Designing a minibinder against an RNA 2',3'-cyclic phosphodiesterase

The site on this RNA 2',3'-cyclic phosphodiesterase, from an unclassified Desulfosporosinus, posed a problem of mixed chemistry. Aromatic rings and exposed loop backbone lay among basic and acidic side chains, and a helical binder of 70 residues had to cover the nonpolar patches without stranding polar groups. All structures and binding effects described here were predicted by computation, not measured.

Target sequence: MRIFVSIGWSQETIAFLQTWQVKLQQEYGIKGYWQKPNNLHLTLKFLGEVGELKIKDIHKALKEVGSQFCPFEIIFQDLGVFPTIKAPRILWMGVQSTVLISLQIAIESALRNIGITPEFRSYQPHITLASGGIDGINENILKKDRTILRTETVATFELMQSVNERGGHIYRSIRSYPLKKGDATI

Starting binder: NDDLELLTDAQFKLGMSILVKMAMMLEMRRAAGLSKKEYEFQADIILELFDMVYKMSNPAQKERYDYIMQ

Each mutant carried one swap in the binder and was compared with the incumbent, the best design up to that point.

The p.Leu14Asn swap in helix 1 was predicted to be neutral. Leu14 had only grazed target Phe120, and Asn14 found no lasting partner. Phe120 traded binder Ser17 for Arg64 and Ile68, suggesting that position 14 was peripheral. The starting design stayed.

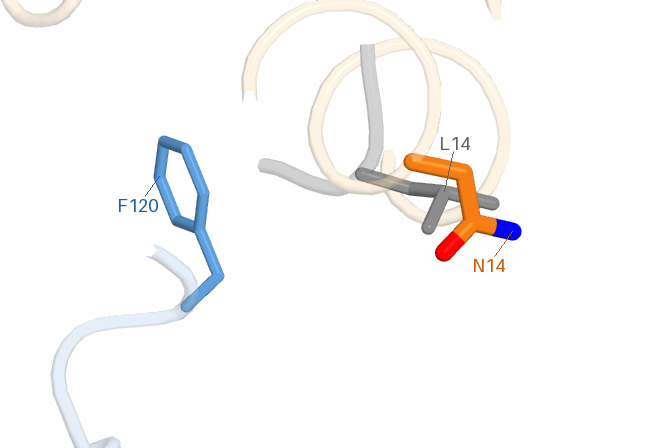
The p.Leu14Asn swap near target Phe120, with the old side chain in gray, the new one in orange and target residues in blue. The close-ups each come from a single predicted structure, whose polar contacts are dashed; the text follows the consensus of the predictions, so the two can differ.

In helix 3, p.Glu63Asp was computed to be favorable and became the incumbent. Glu63 had leaned against target Arg2 and formed a salt bridge with it, which Asp63 preserved. The contacts showed no clear gain, though a shorter side chain may have lost less freedom on binding.

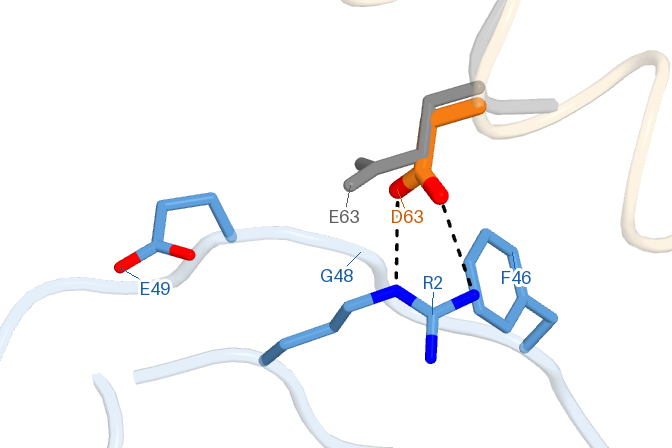
The p.Glu63Asp swap with target Arg2, Phe46, Gly48 and Glu49.

Also in helix 3, p.Tyr67Val gave a predicted loss and was dropped. Tyr67 had rested on target Thr43 and Phe46, whereas Val67 merely brushed Arg2 and Phe46. Binder Asp63 lost its salt bridge, Arg64 its hydrogen bond to the Phe46 backbone, and Ile68 its contact with Arg121. The large ring probably helped seat the whole helix.

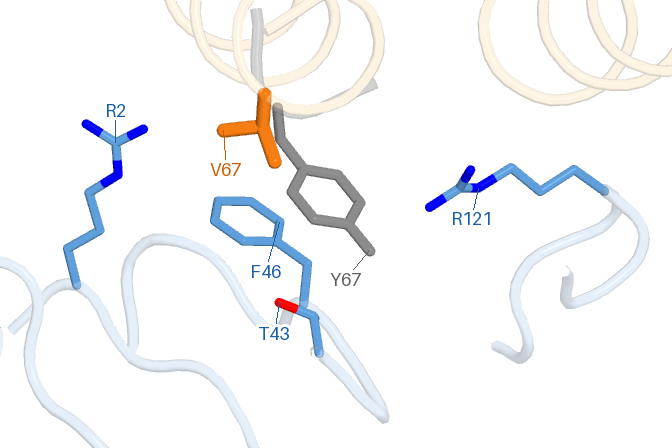
The p.Tyr67Val swap with target Arg2, Thr43, Phe46 and Arg121.

The helix 2 mutant p.Tyr39Phe was predicted to be neutral and was not kept. Tyr39 had lain against target Ile85 and hydrogen-bonded to its backbone. Phe39 gave up that bond but contacted both Ile85 and Lys86, so the ring appeared to matter more than the hydroxyl.

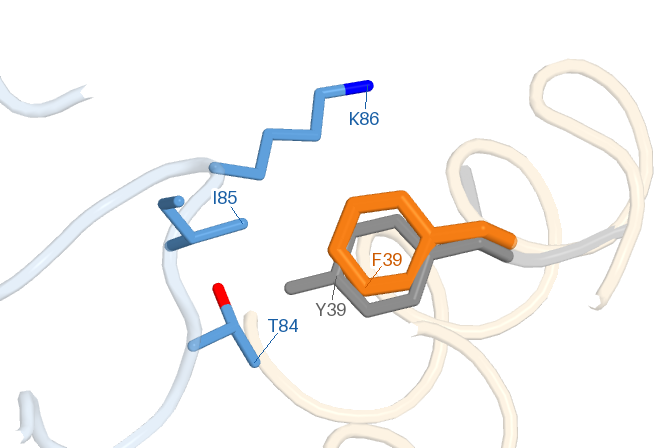
The p.Tyr39Phe swap with target Thr84, Ile85 and Lys86.

With p.Arg64Tyr in helix 3 came a predicted gain and a new incumbent. Arg64 had touched target Phe46, hydrogen-bonded to its backbone and formed a salt bridge with Glu119. Tyr64 lay against Phe46 and Glu119 and hydrogen-bonded to Glu119 and Arg121. An uncharged ring plausibly suited this aromatic patch better than a cation close to the target's own arginine.

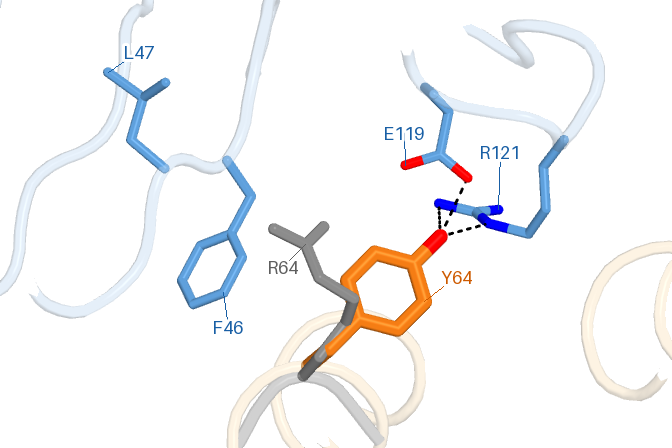
The p.Arg64Tyr swap with target Phe46, Leu47, Glu119 and Arg121.

Tried on this incumbent, p.Tyr39Phe was again predicted to be neutral. The hydrogen bond to the target Ile85 backbone vanished as before, and the ring settled against Ile85 and Lys86. Tyr39 remained in place.

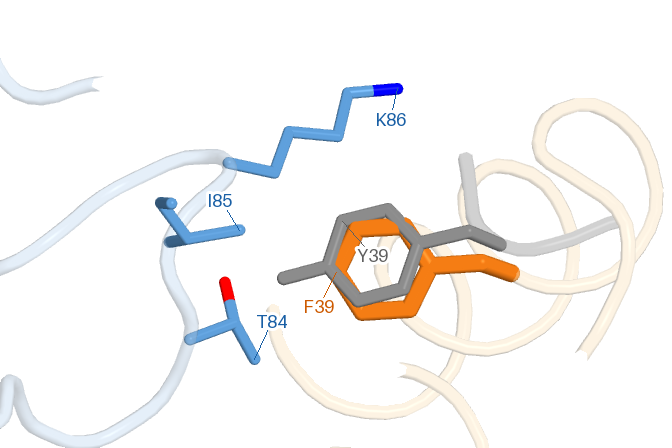
The p.Tyr39Phe swap in the Tyr64 background, with target Thr84, Ile85 and Lys86.

In helix 2, p.Leu47Asp was predicted to be beneficial and was carried forward. Leu47 had made nonpolar contact with target Thr84 and Ala87. Asp47 kept Ala87 and added a salt bridge and a backbone hydrogen bond with Arg89, probably giving that cation a partner leucine could not supply. Elsewhere, binder Met16 reached Phe120, Met24 left Gln124, and Tyr39 shifted its packing from Ile85 to Lys86, bonding to that residue's backbone too.

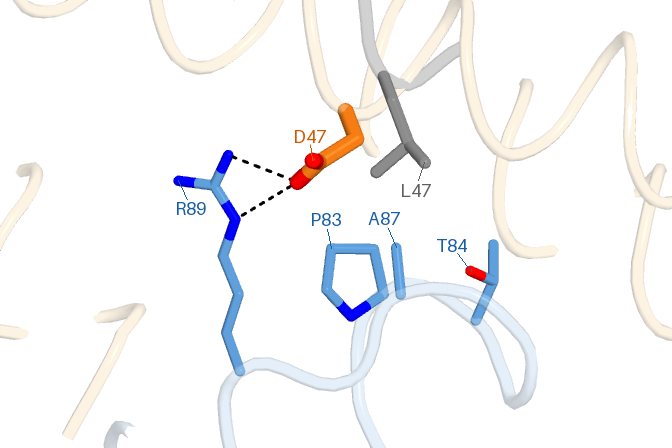
The p.Leu47Asp swap with target Pro83, Thr84, Ala87 and Arg89.

The helix 1 swap p.Leu26Lys was computed to be strongly unfavorable and was discarded. Leu26 had only skimmed target Thr84, Lys26 made no stable contact, and binder Tyr39 regained Ile85. These changes did not explain so large an effect; the leucine may have supported the binder's own fold.

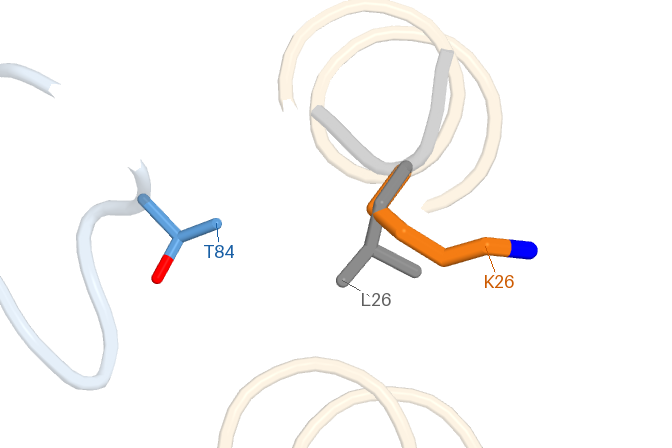
The p.Leu26Lys swap beside target Thr84.

For p.Ala23Tyr, also in helix 1, the result was a large predicted loss. Ala23 had sat against target Pro83, and the mutant could not be placed reliably on the target. There was probably no room for a ring where a methyl group had fitted. The incumbent stood.

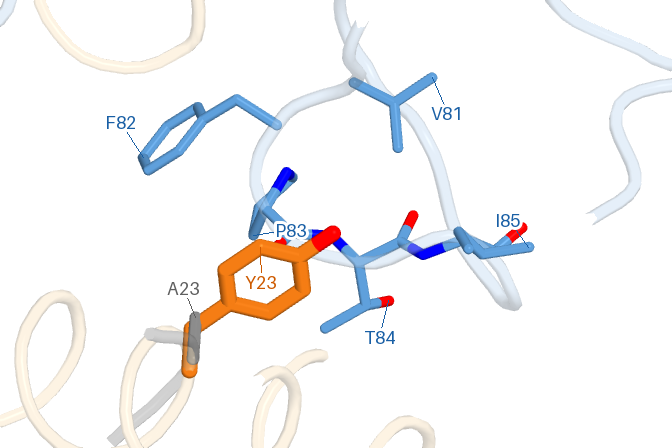
The p.Ala23Tyr mutant laid onto the earlier pose, with target Val81, Phe82, Pro83, Thr84 and Ile85.

The p.Asp47Asn mutant was predicted to be deleterious, so Asp47 stayed. Asn47 still touched target Ala87 and hydrogen-bonded to Thr84, but no longer engaged Arg89. Binder Glu27 and Tyr39 also lost hydrogen bonds to the backbone of Ile85 and Lys86, respectively, despite some new packing. Since the amide is nearly the same size as the acid, the comparison pointed to charge as the useful feature.

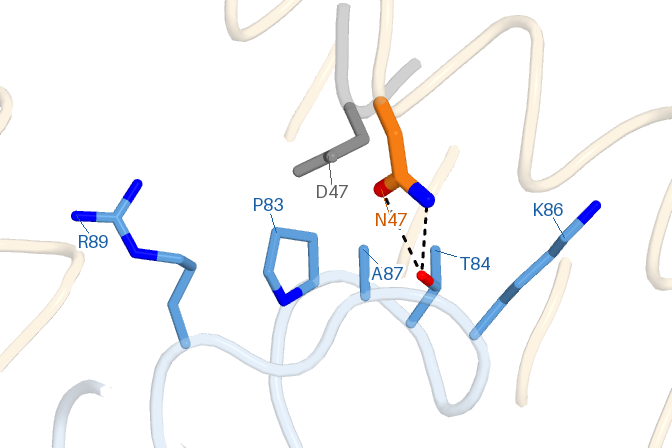
The p.Asp47Asn swap with target Pro83, Thr84, Lys86, Ala87 and Arg89.

A neutral outcome was predicted for p.Tyr64Leu, which was not adopted. Tyr64 had covered target Phe46, Glu119 and Phe120 and hydrogen-bonded to Glu119 and Arg121; Leu64 retained only Phe46. Binder Ile68 picked up Phe120, while Gln70 lost its bond to His169. Uncharged bulk against Phe46 seemed sufficient, with the tyrosine's hydrogen bonds dispensable.

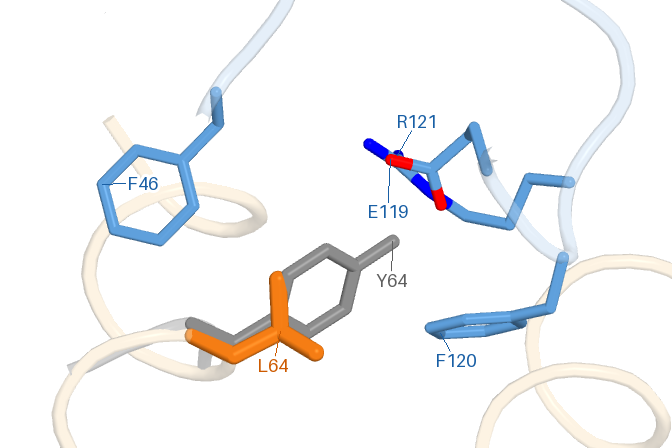
The p.Tyr64Leu swap with target Phe46, Glu119, Phe120 and Arg121.

At the same position, p.Tyr64Asp was computed to be unfavorable and was set aside. Asp64 touched target Phe46 and formed a salt bridge with Arg2, but abandoned Glu119, Phe120 and Arg121. Binder Lys13 and Met16 came off Phe120, and new contacts from Phe50 and Asp63 did not compensate. With both arginine and aspartate trailing tyrosine, this patch appeared to prefer hydrophobic cover to either charge.

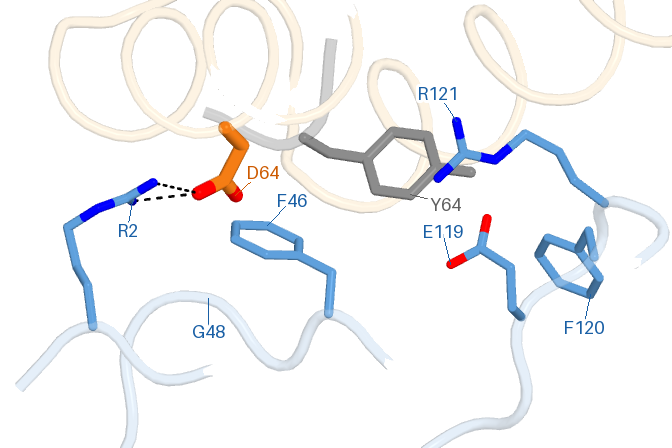
The p.Tyr64Asp swap with target Arg2, Phe46, Gly48, Glu119, Phe120 and Arg121.

The p.Asp63Ser swap was predicted to be neutral and left the incumbent unchanged. Ser63 replaced the packing and salt bridge to target Arg2 with a hydrogen bond. Taken with the glutamate result, this suggested that a short polar side chain mattered more here than a negative charge.

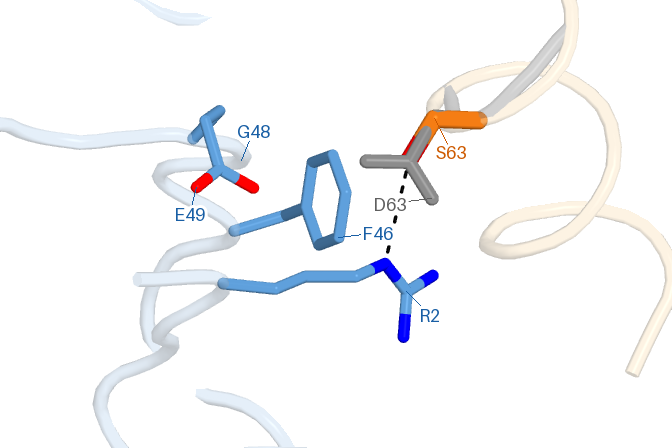
The p.Asp63Ser swap with target Arg2, Phe46, Gly48 and Glu49.

Near the end of helix 3, p.Met69His brought a predicted loss and was rejected. Met69 had spanned target Phe82 and Arg89, but His69 reached only Arg89. The flexible, nonpolar methionine presumably fitted against the phenyl ring in a way that the stiffer, polar imidazole could not.

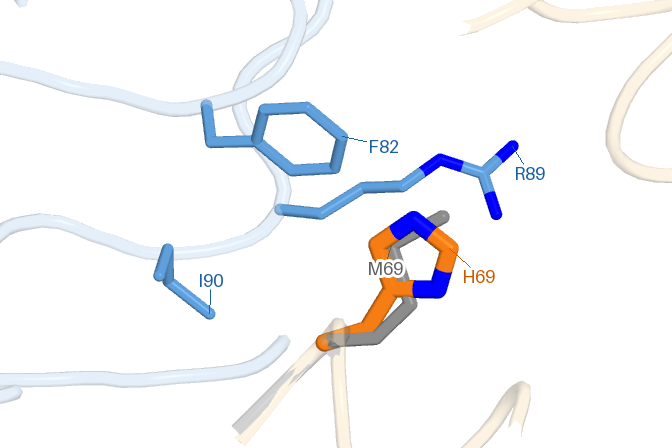
The p.Met69His swap with target Phe82, Arg89 and Ile90.

In helix 2, p.Tyr39Arg was predicted to be strongly deleterious and went no further. Arg39 formed a salt bridge with target Glu139 but gave up the tyrosine's packing on Lys86 and its hydrogen bonds to the Ile85 and Lys86 backbone. Binder Asp47 lost its backbone bond with Arg89, although Met24, Ile46 and Tyr64 gained packing. As phenylalanine had been tolerated, the likely causes were the missing ring and a positive charge near Lys86.

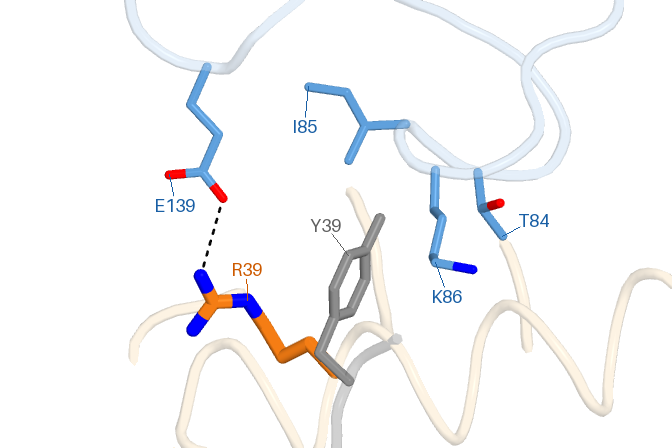
The p.Tyr39Arg swap with target Thr84, Ile85, Lys86 and Glu139.

For p.Ile68Thr in helix 3, the predicted effect was neutral, and Ile68 was retained. Isoleucine had lain against target Arg121, while Thr68 hydrogen-bonded to it and touched Phe82. This spot apparently accepted either a polar or a nonpolar branched side chain.

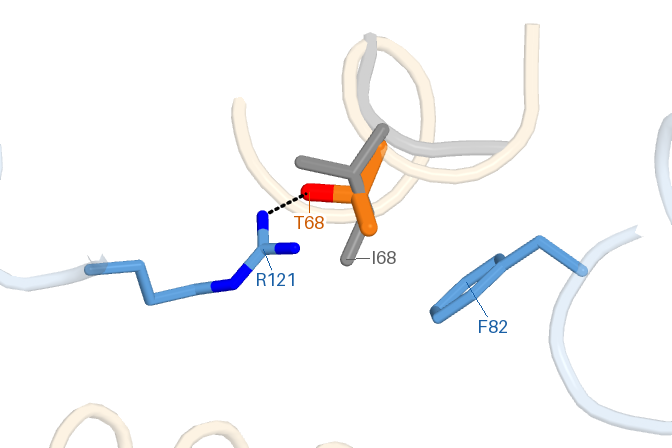
The p.Ile68Thr swap with target Phe82 and Arg121.

The p.Ala23Lys mutant was computed to be strongly unfavorable and was not kept. In place of the snug contact between Ala23 and target Pro83, it yielded no trustworthy binding pose. Lysine and tyrosine differ chemically but both far outsize alanine, making crowding the simplest inference.

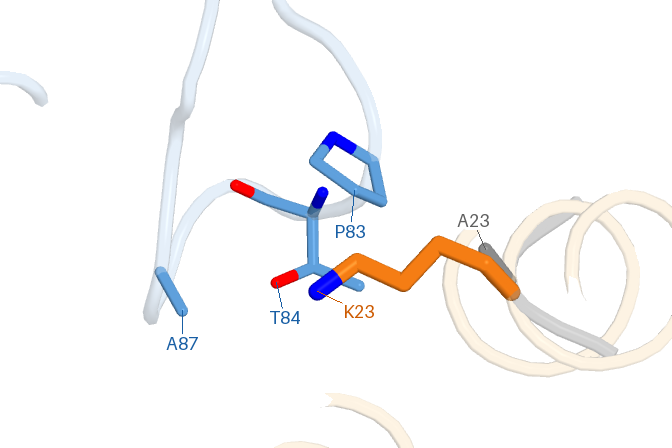
The p.Ala23Lys mutant laid onto the earlier pose, with target Pro83, Thr84 and Ala87.

The best design overall was p.Leu47Asp/p.Glu63Asp/p.Arg64Tyr, a large predicted gain over the start, with a confidently modelled interface.

Final binder: NDDLELLTDAQFKLGMSILVKMAMMLEMRRAAGLSKKEYEFQADIIDELFDMVYKMSNPAQKDYYDYIMQ

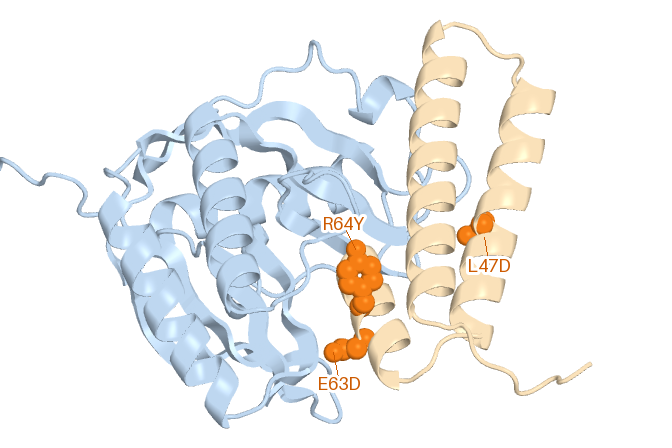
The final complex, with the target in pale blue, the binder in pale orange and side chains that differ from the start as orange spheres.

On helices 1 and 2, the predictions favored a binder fitted closely to the target loop from Pro83 to Ala87: alanine at position 23 against Pro83, an aromatic ring at 39 beside Ile85 and Lys86, leucine at 26, and an acid at 47 for neighboring Arg89. Binder Glu27, Arg30 and Asp44 also held the Ile85 backbone, Glu139 and Lys86, respectively, but were never varied. On helix 3, the predictions favored a short polar residue at 63 facing Arg2, tyrosine or leucine at 64 on Phe46, a large ring at 67 over Thr43 and Phe46, and methionine at 69 against Phe82. Positions 14 and 68 tolerated the polar swaps tried.

The changes computed to be unfavorable, and so worth avoiding, were bulk at 23, a positive charge at 26 or 39, an amide in place of the acid at 47, a charge at 64, a small side chain at 67 and histidine at 69. New salt bridges at 39 and 64 did not make up for the aromatic contacts they replaced.